# Tuning a minibinder against a phage head-tail adapter protein

The target was a phage head-tail adapter protein from Bacilli.

Target sequence: MSNYDHEVTLLGQTIVSDNLGNQTPVDSKNTILCEKLPVSRAEFYTAGANGMKPTLILKVHGFEYDNEAELLFDGVRYNIIKTYSPDFEEIELTCQVAMGRAGGSDEDKTG

Starting binder: SLDAFIENYDRMMEVAARDPEKGPRVRNFLSRLHAAVRKNRSIPFAWVIYVLRDRMRKVLRDNPEVLREQLRIIEEMEQ

Predicted complex (target, then binder):
């Protein structure tokens, strides 16, 4: 039974238009409920064939996903590498631990 | 009907704001659902009711006063 009993924070950008038609991205975080799905052997082999290394599959309601590229789950940052939406209700996010944090210079911005 | 959700959206947003810890998550959820319903009027109303109840119970489980108020609004929408 689908329980949606985990939390995930989607990391994305919201586009804001000004009066001149300029569009400016604004960083966003959106914490939602999700269900953690097991990674099947089929998913593992398919991801390997495409050069992807998925470590996490999350199911969320489709209306809550707005094409974010990254997420935080249990304090770990992941890239969203594949999405699968069987219907309007749900979307599955296949995620890979974000690489390249070693020596990163990005600063967190606090609002 | 979906009009019932649209008409009660502001009420649910105000009630969510009473919980400073969980309110922002509930408001984000409501805002996304509201936008989806406005863009796609073929979404079944019964599904909207189900997802509203399910999410409210899960996100607000530690705040029974706010949860009870949200569930009351949802019950009114069904009538």
């Amino acid at each position: 039974m689908s329980n949606y009993d985990h939390e995930v924070t989607l990391l994305g950008q919201t586009i804001v238009s000004d009066n001149l038609g300029n569009q400016t991205p604004v960083d966003s975080k959106n914490t939602i409920l999700c269900e953690k799905l097991p990674v099947s052997r089929a998913e593992f082999y398919t991801a390997g064939a495409n050069g992807m290394k998925p470590t996490l599959i999350l199911k969320v309601h489709g209306f809550e996903y707005d094409n974010e590229a990254e997420l935080l789950f249990d304090g770990v940052r992941y890239n969203i590498i594949k999405t699968y939406s069987p219907d309007f209700e749900e979307i599955e996010l296949t995620c890979q631990v974000a690489m390249g944090r070693a020596g990163g210079s990005d600063e967190d911005k606090t609002g | 009907s979906l009009d019932a959700f649209i008409e009660n959206y502001d009420r649910m947003m105000e009630v969510a704001a009473r919980d400073p810890e969980k309110g922002p998550r509930v408001r984000n959820f409501l805002s996304r659902l509201h936008a989806a319903v406005r863009k796609n009027r073929s979404i079944p109303f019964a599904w909207v009711i189900y997802v509203l109840r399910d999410r409210m119970r899960k996100v607000l489980r530690d705040n029974p006063e706010v949860l009870r108020e949200q569930l009351r609004i949802i019950e009114e929408m069904e009538q």

All structures and outcomes here were computed rather than measured, so experiments might show otherwise.

## The rim of the interface

The first mutant carried K58G in binder helix 3, where the lysine had hydrogen-bonded to the backbone of target N3 and rested against target L33. Predicted affinity decreased, and the starting design remained the reference, the best design so far and the basis for the next mutant. No reliable bound structure emerged, but glycine presumably gave up those contacts and may also have loosened the helix.

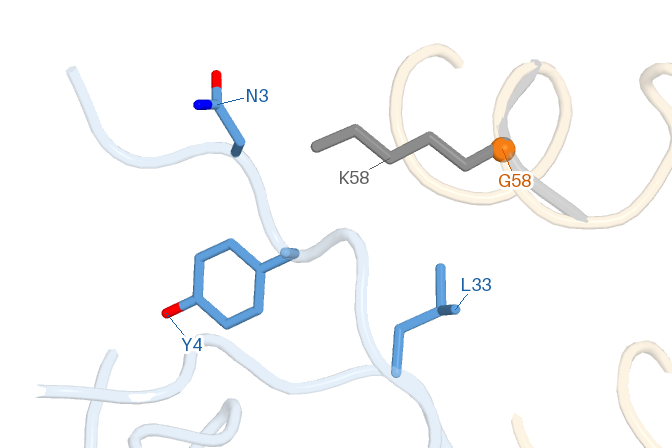
K58G is laid onto the earlier design's pose near target N3, Y4 and L33, with the old side chain gray, the new residue orange and target residues blue. Each close-up shows one of several predicted models, with close polar atoms joined by dashes; the text follows the consensus of the predictions, so the two can differ.

R25N, R32I and R55F replaced three binder arginines together. They had formed salt bridges with target E7, E68 and E64, respectively, while also lying against target T31, F63, Y4 and L33. This was a poorer predicted binder and was set aside. Its placement was uncertain; removing positive charge opposite an acidic surface was a plausible cause, though no single swap could be blamed.

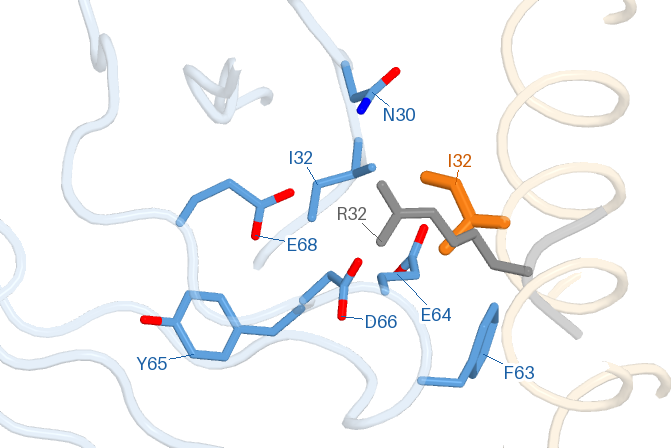
R32I is shown with target residues including F63, E64, D66 and E68.

P44S changed a proline in the binder's loop that sat against target F88. Predicted affinity was about the same, and the reference stayed. The mutant could not be placed with confidence, so its contacts offered no explanation for the tolerance.

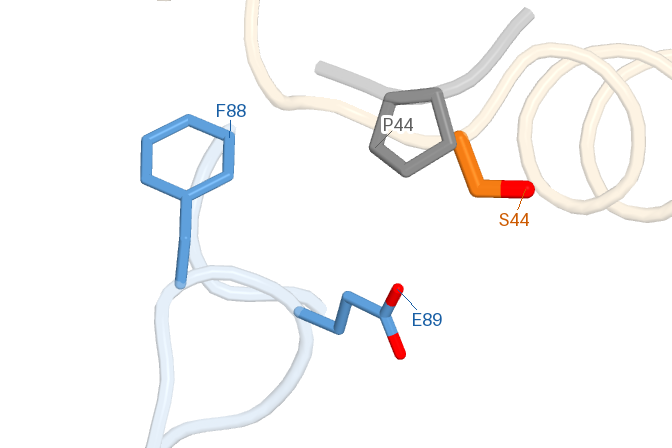
P44S is shown beside target F88 and E89.

## The faces of helices 2 and 3

Y50D replaced a tyrosine in binder helix 3 that had no consistent contact with the target. The result was a large predicted gain, and this mutant became the reference. The aspartate only grazed target M1. Elsewhere, binder V51 picked up contact with target F63, while binder R55 and K58 lost their hydrogen bonds to target H61 and the N3 backbone. The aspartate's own contact hardly explained the gain; perhaps removing a bulky ring let the helix settle differently.

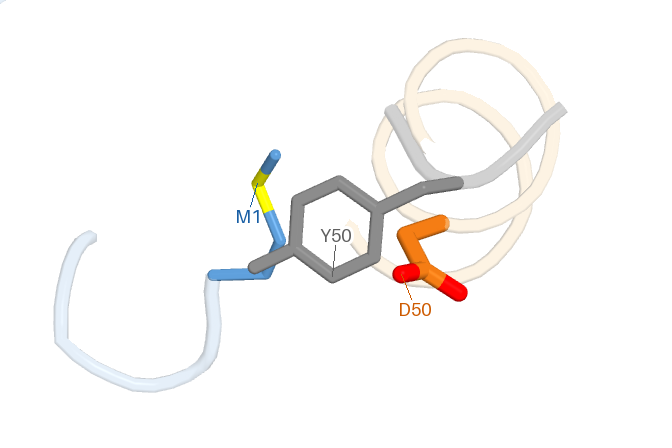
Y50D is shown with target M1.

In binder helix 2, N28T altered an asparagine that by now only brushed target N30. Predicted binding was essentially unchanged, and the swap was not kept. Threonine touched N30 just as lightly, suggesting that this position contributed little.

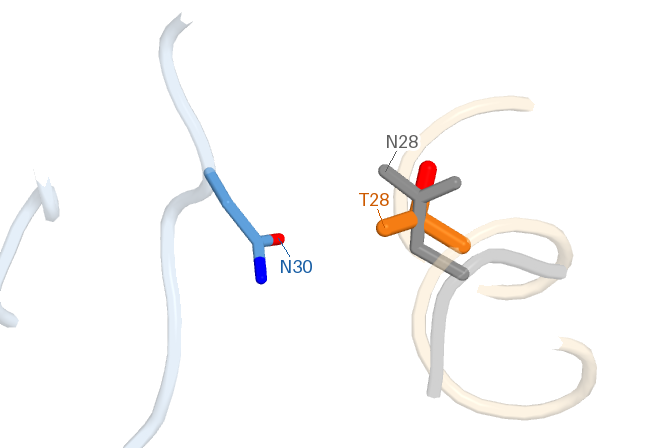
N28T is shown next to target N30.

The next mutant combined F29H, P44L and D50M. Binder F29 had leaned on target F63 and binder P44 on target F88, while D50 had its glancing contact with target M1. Predicted affinity decreased sharply, and the reference held. There was no trustworthy complex to inspect. A more polar ring beside F63 could have been costly, as could losing the recently acquired aspartate, but the three effects could not be separated.

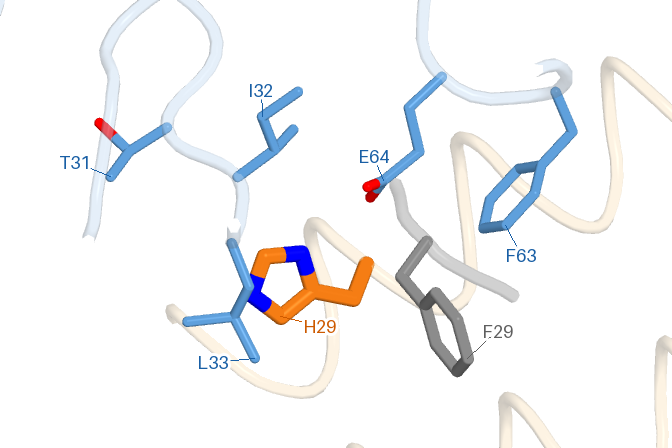
F29H is shown among target T31, I32, L33, F63 and E64.

I6E, N28T and R32K were then made together. Binder I6, in helix 1, had no steady partner on the target, N28 skimmed target N30, and R32 lay against target F63 while hydrogen-bonding to the backbone of target E64. This was a better predicted binder, and all three swaps entered the reference. K32 kept the F63 contact and formed a salt bridge with target D66, whereas E6 and T28 engaged the target no more than their predecessors. The salt bridge was the most appealing explanation, especially as N28T alone had been neutral, but R32K was never tested by itself.

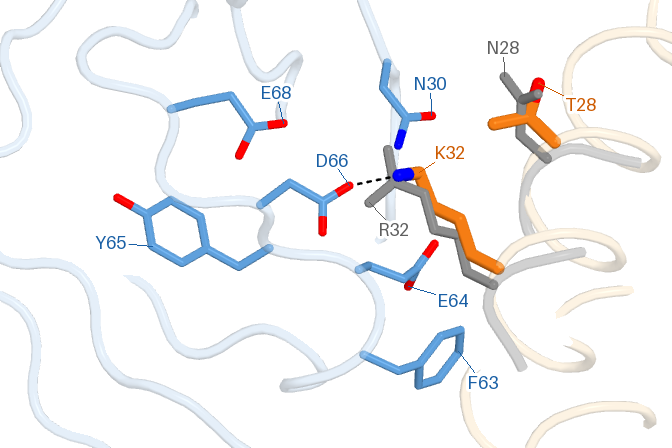
R32K and N28T are shown with target residues including N30, F63, E64 and D66.

W47F reduced the size of an aromatic side chain in binder helix 3 that contacted target F63, F88 and E89. There was no clear predicted gain or loss, so the reference kept tryptophan. Phenylalanine reached the same residues and also target H61. The smaller ring apparently covered this largely aromatic patch well enough.

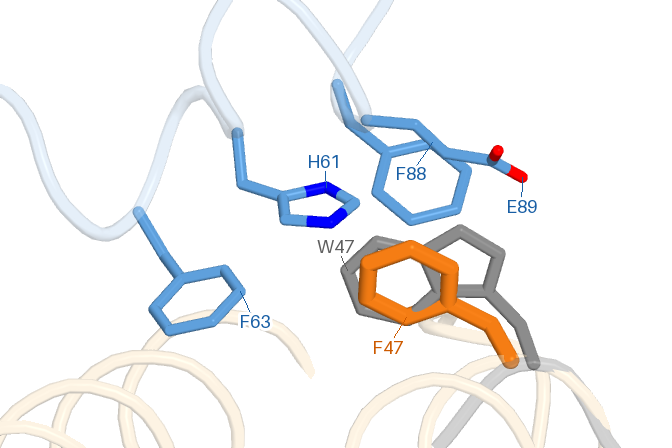
W47F is shown among target H61, F63, F88 and E89.

## Around target E7 and E64

R55K exchanged one basic residue for another in binder helix 3, where the arginine touched target L33 and paired with target E64. Predicted affinity held level, and the reference was unchanged. Lysine preserved both interactions, as might be expected of another long, flexible side chain with a positive tip.

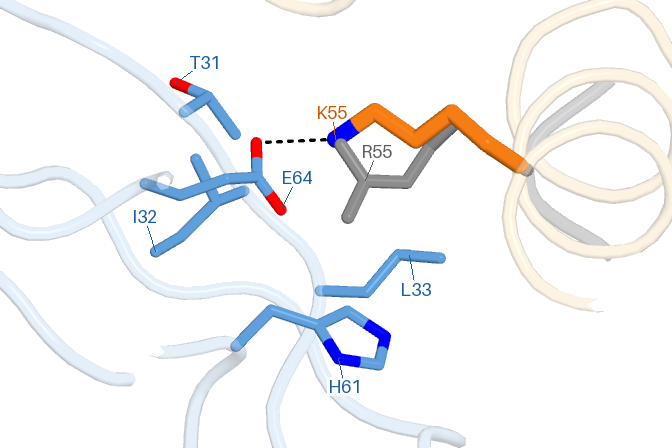
R55K is shown with target residues including L33, H61 and E64.

Another mutant joined R55K with R25K and L33F. Binder R25 had formed a salt bridge with target E7 and had both contacted target T31 and hydrogen-bonded to its backbone; the binder's own L33 sat against target F63. A large predicted loss followed, and none of the swaps was retained. K25 scarcely reached E7 or T31, F33 still met F63, and K55 kept its bridge to target E64 but lost target L33. Since R55K alone had been neutral, suspicion fell on the other two swaps or on the combination.

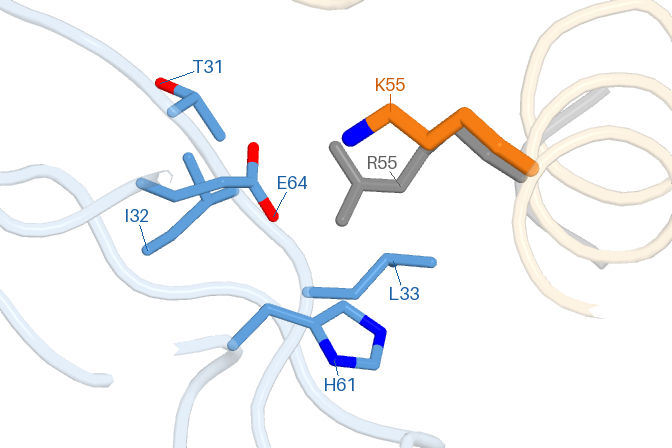
R55K, as part of the triple mutant, is shown near target L33, H61 and E64.

R25K was then made alone, changing only the arginine that engaged target E7 and T31. It gave a poorer predicted binder and was dropped. Lysine still lay against T31, but the salt bridge and backbone hydrogen bond were gone. Charge alone seemed insufficient here: arginine's longer reach and branched head can serve an acid and a backbone carbonyl at once. The loss was smaller than in the triple mutant, suggesting that R25K explained only part of that result.

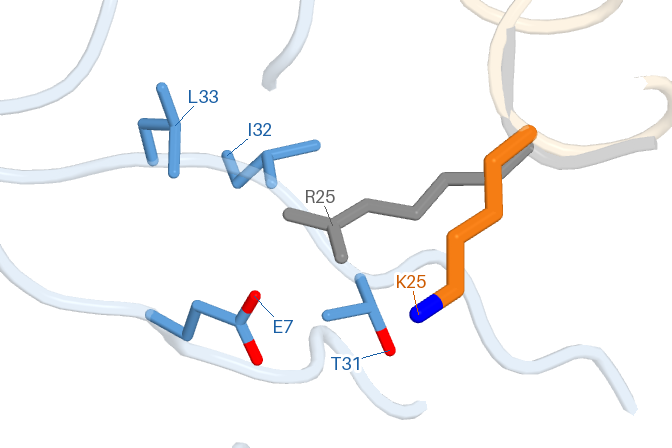
R25K is shown with target E7, T31, I32 and L33.

## Around target H61 and F63

F29L, V51N and R55I came as a set. Binder F29 had contacted target F63, V51 had nestled against target H61 and F63, and R55 had engaged target L33 and E64. Predicted affinity decreased greatly, leaving the reference in place. No dependable binding geometry was found. Losing an aromatic ring while putting a polar amide beside F63 might have disrupted the hydrophobic center, although the swaps could not be judged individually.

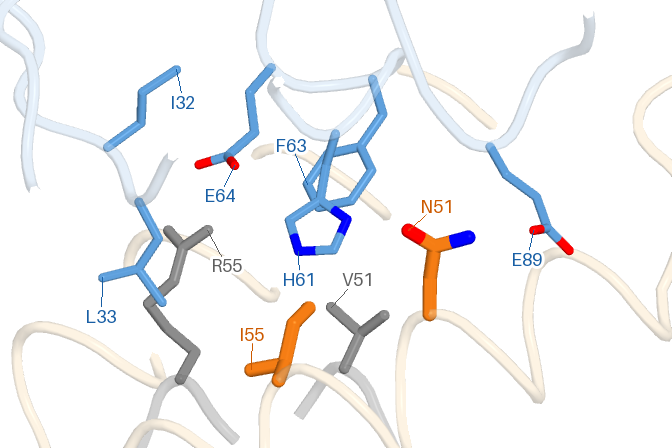
V51N and R55I are shown with target residues including L33, H61, F63 and E64.

F29R changed only the binder phenylalanine that rested on target F63. The mutant was a far poorer predicted binder and was discarded. It too lacked a reliable pose, but the likely cost was trading ring-to-ring packing for a charge that is difficult to bury. Both earlier mutants that replaced F29 had also fared very badly, consistent with a need for phenylalanine there.

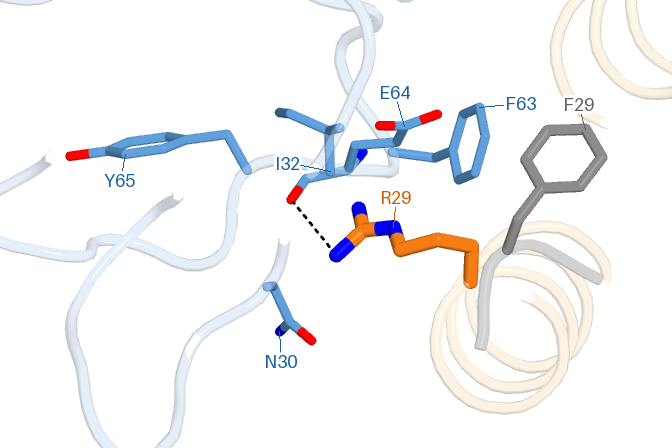
F29R is shown near target N30, I32, F63, E64 and Y65.

K32H replaced the binder lysine that ran along target F63 and paired with target D66. The outcome was a predicted loss, so lysine stayed. Histidine maintained the F63 contact but not the salt bridge, and a new hydrogen bond from binder W47 to target E89 evidently did not compensate. Being shorter and mostly uncharged, histidine was probably a weaker partner for this acidic edge.

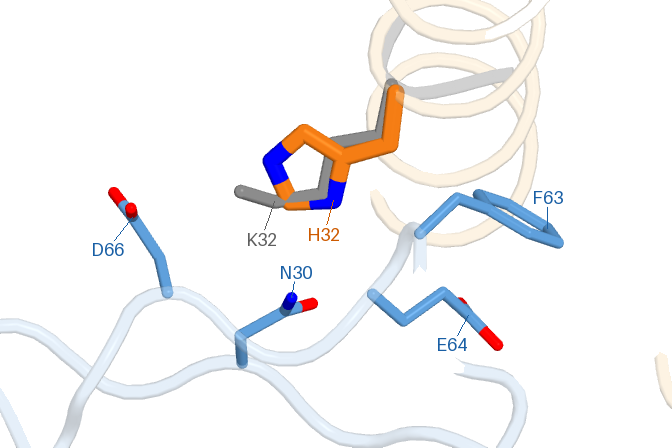
K32H is shown with target N30, F63, E64 and D66.

V51S altered the valine in binder helix 3 that was tucked against target H61 and F63. Predicted affinity decreased steeply, and the reference retained valine. Serine made only faint contact with H61 and none with F63. A small polar side chain probably left this spot underfilled, and the earlier mutant containing V51N was also consistent with a preference for a nonpolar residue.

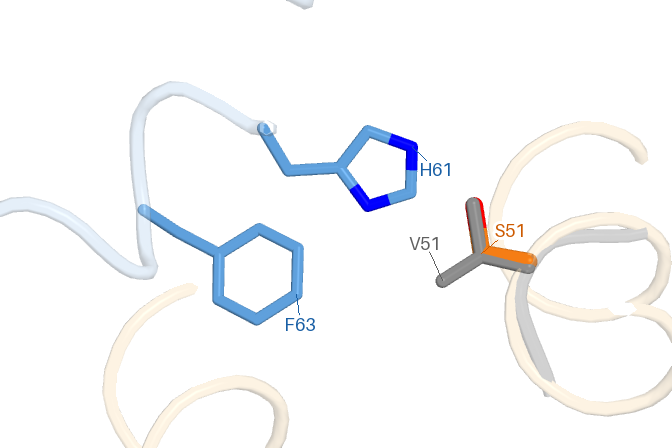
V51S is shown beside target H61 and F63.

## Target L33 and the N-terminal segment

R55H replaced the binder arginine that lay against target L33 and bridged to target E64. Predicted affinity increased, making this the new reference. Histidine only brushed L33 and made no salt bridge, while binder F29 gained contact with E64. The contacts at position 55 did not explain the gain, though a shorter side chain may have allowed E64 to settle against F29. The salt bridge that arginine and lysine had both made was apparently dispensable.

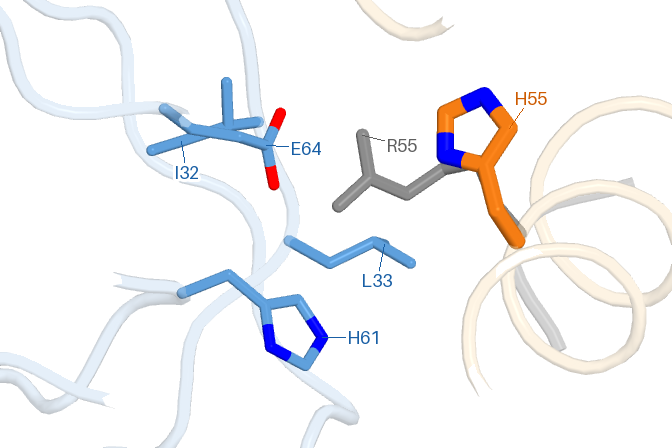
R55H is shown with target I32, L33, H61 and E64.

L33F, D54N and K58I were tried together. Binder L33 had contacted target F63, and D54 had lightly touched target S2 and Y4. Binder K58 by now hydrogen-bonded to the backbone of target Y4, paired with target D5 and rested on target L33. The combination was a poorer predicted binder and was not adopted. F33 still contacted F63 and N54 gained a hydrogen bond to the Y4 backbone, but I58 retained only the contact with target L33. Losing lysine's polar interactions was a plausible cause, in keeping with K58G, although L33F had also appeared in an earlier losing combination.

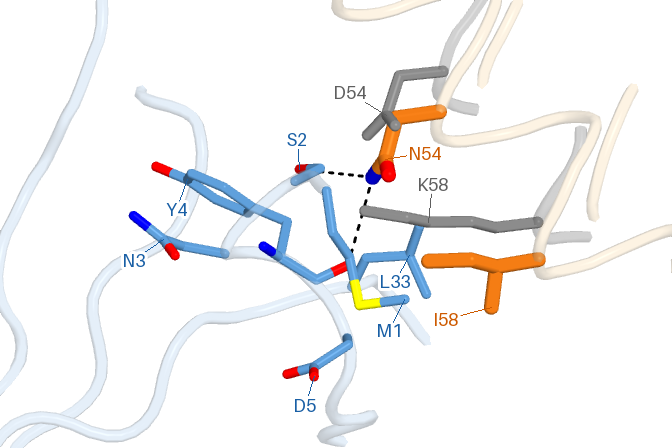
K58I and D54N are shown with target M1 through D5 and target L33.

## The whole interface

The best design overall was the reference established by R55H. It carried I6E, N28T, R32K, Y50D and R55H, had a confidently modelled interface, and was a far better predicted binder than the start.

Final binder: SLDAFEENYDRMMEVAARDPEKGPRVRTFLSKLHAAVRKNRSIPFAWVIDVLRDHMRKVLRDNPEVLREQLRIIEEMEQ

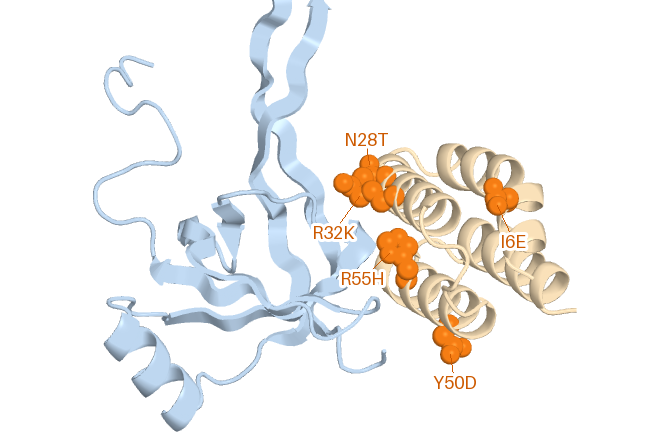
The final complex is shown with the target pale blue, the binder pale orange and side chains that differ from the start as orange spheres.

The predictions favored a hydrophobic cluster around target F63, built from binder F29, L33, A36, W47 and V51, with binder I43 and P44 covering target F88. The strongest evidence was for phenylalanine at 29 and nonpolar valine at 51. Position 47 accepted either aromatic residue tried, and position 44 tolerated serine, albeit with an uncertain pose.

Around that cluster, the predictions favored particular basic side chains on the binder: arginine at 25 for target E7 and T31, lysine at 32 for target D66, and lysine at 58 for target D5 and the Y4 backbone. They also preferred aspartate to tyrosine at 50 and histidine to arginine at 55, although neither replacement made much contact. The swaps to avoid, by these predictions, were those that put charged or polar residues at 29 or 51, or shortened the basic side chains at 25, 32 or 58 so that they no longer reached their partners on the target.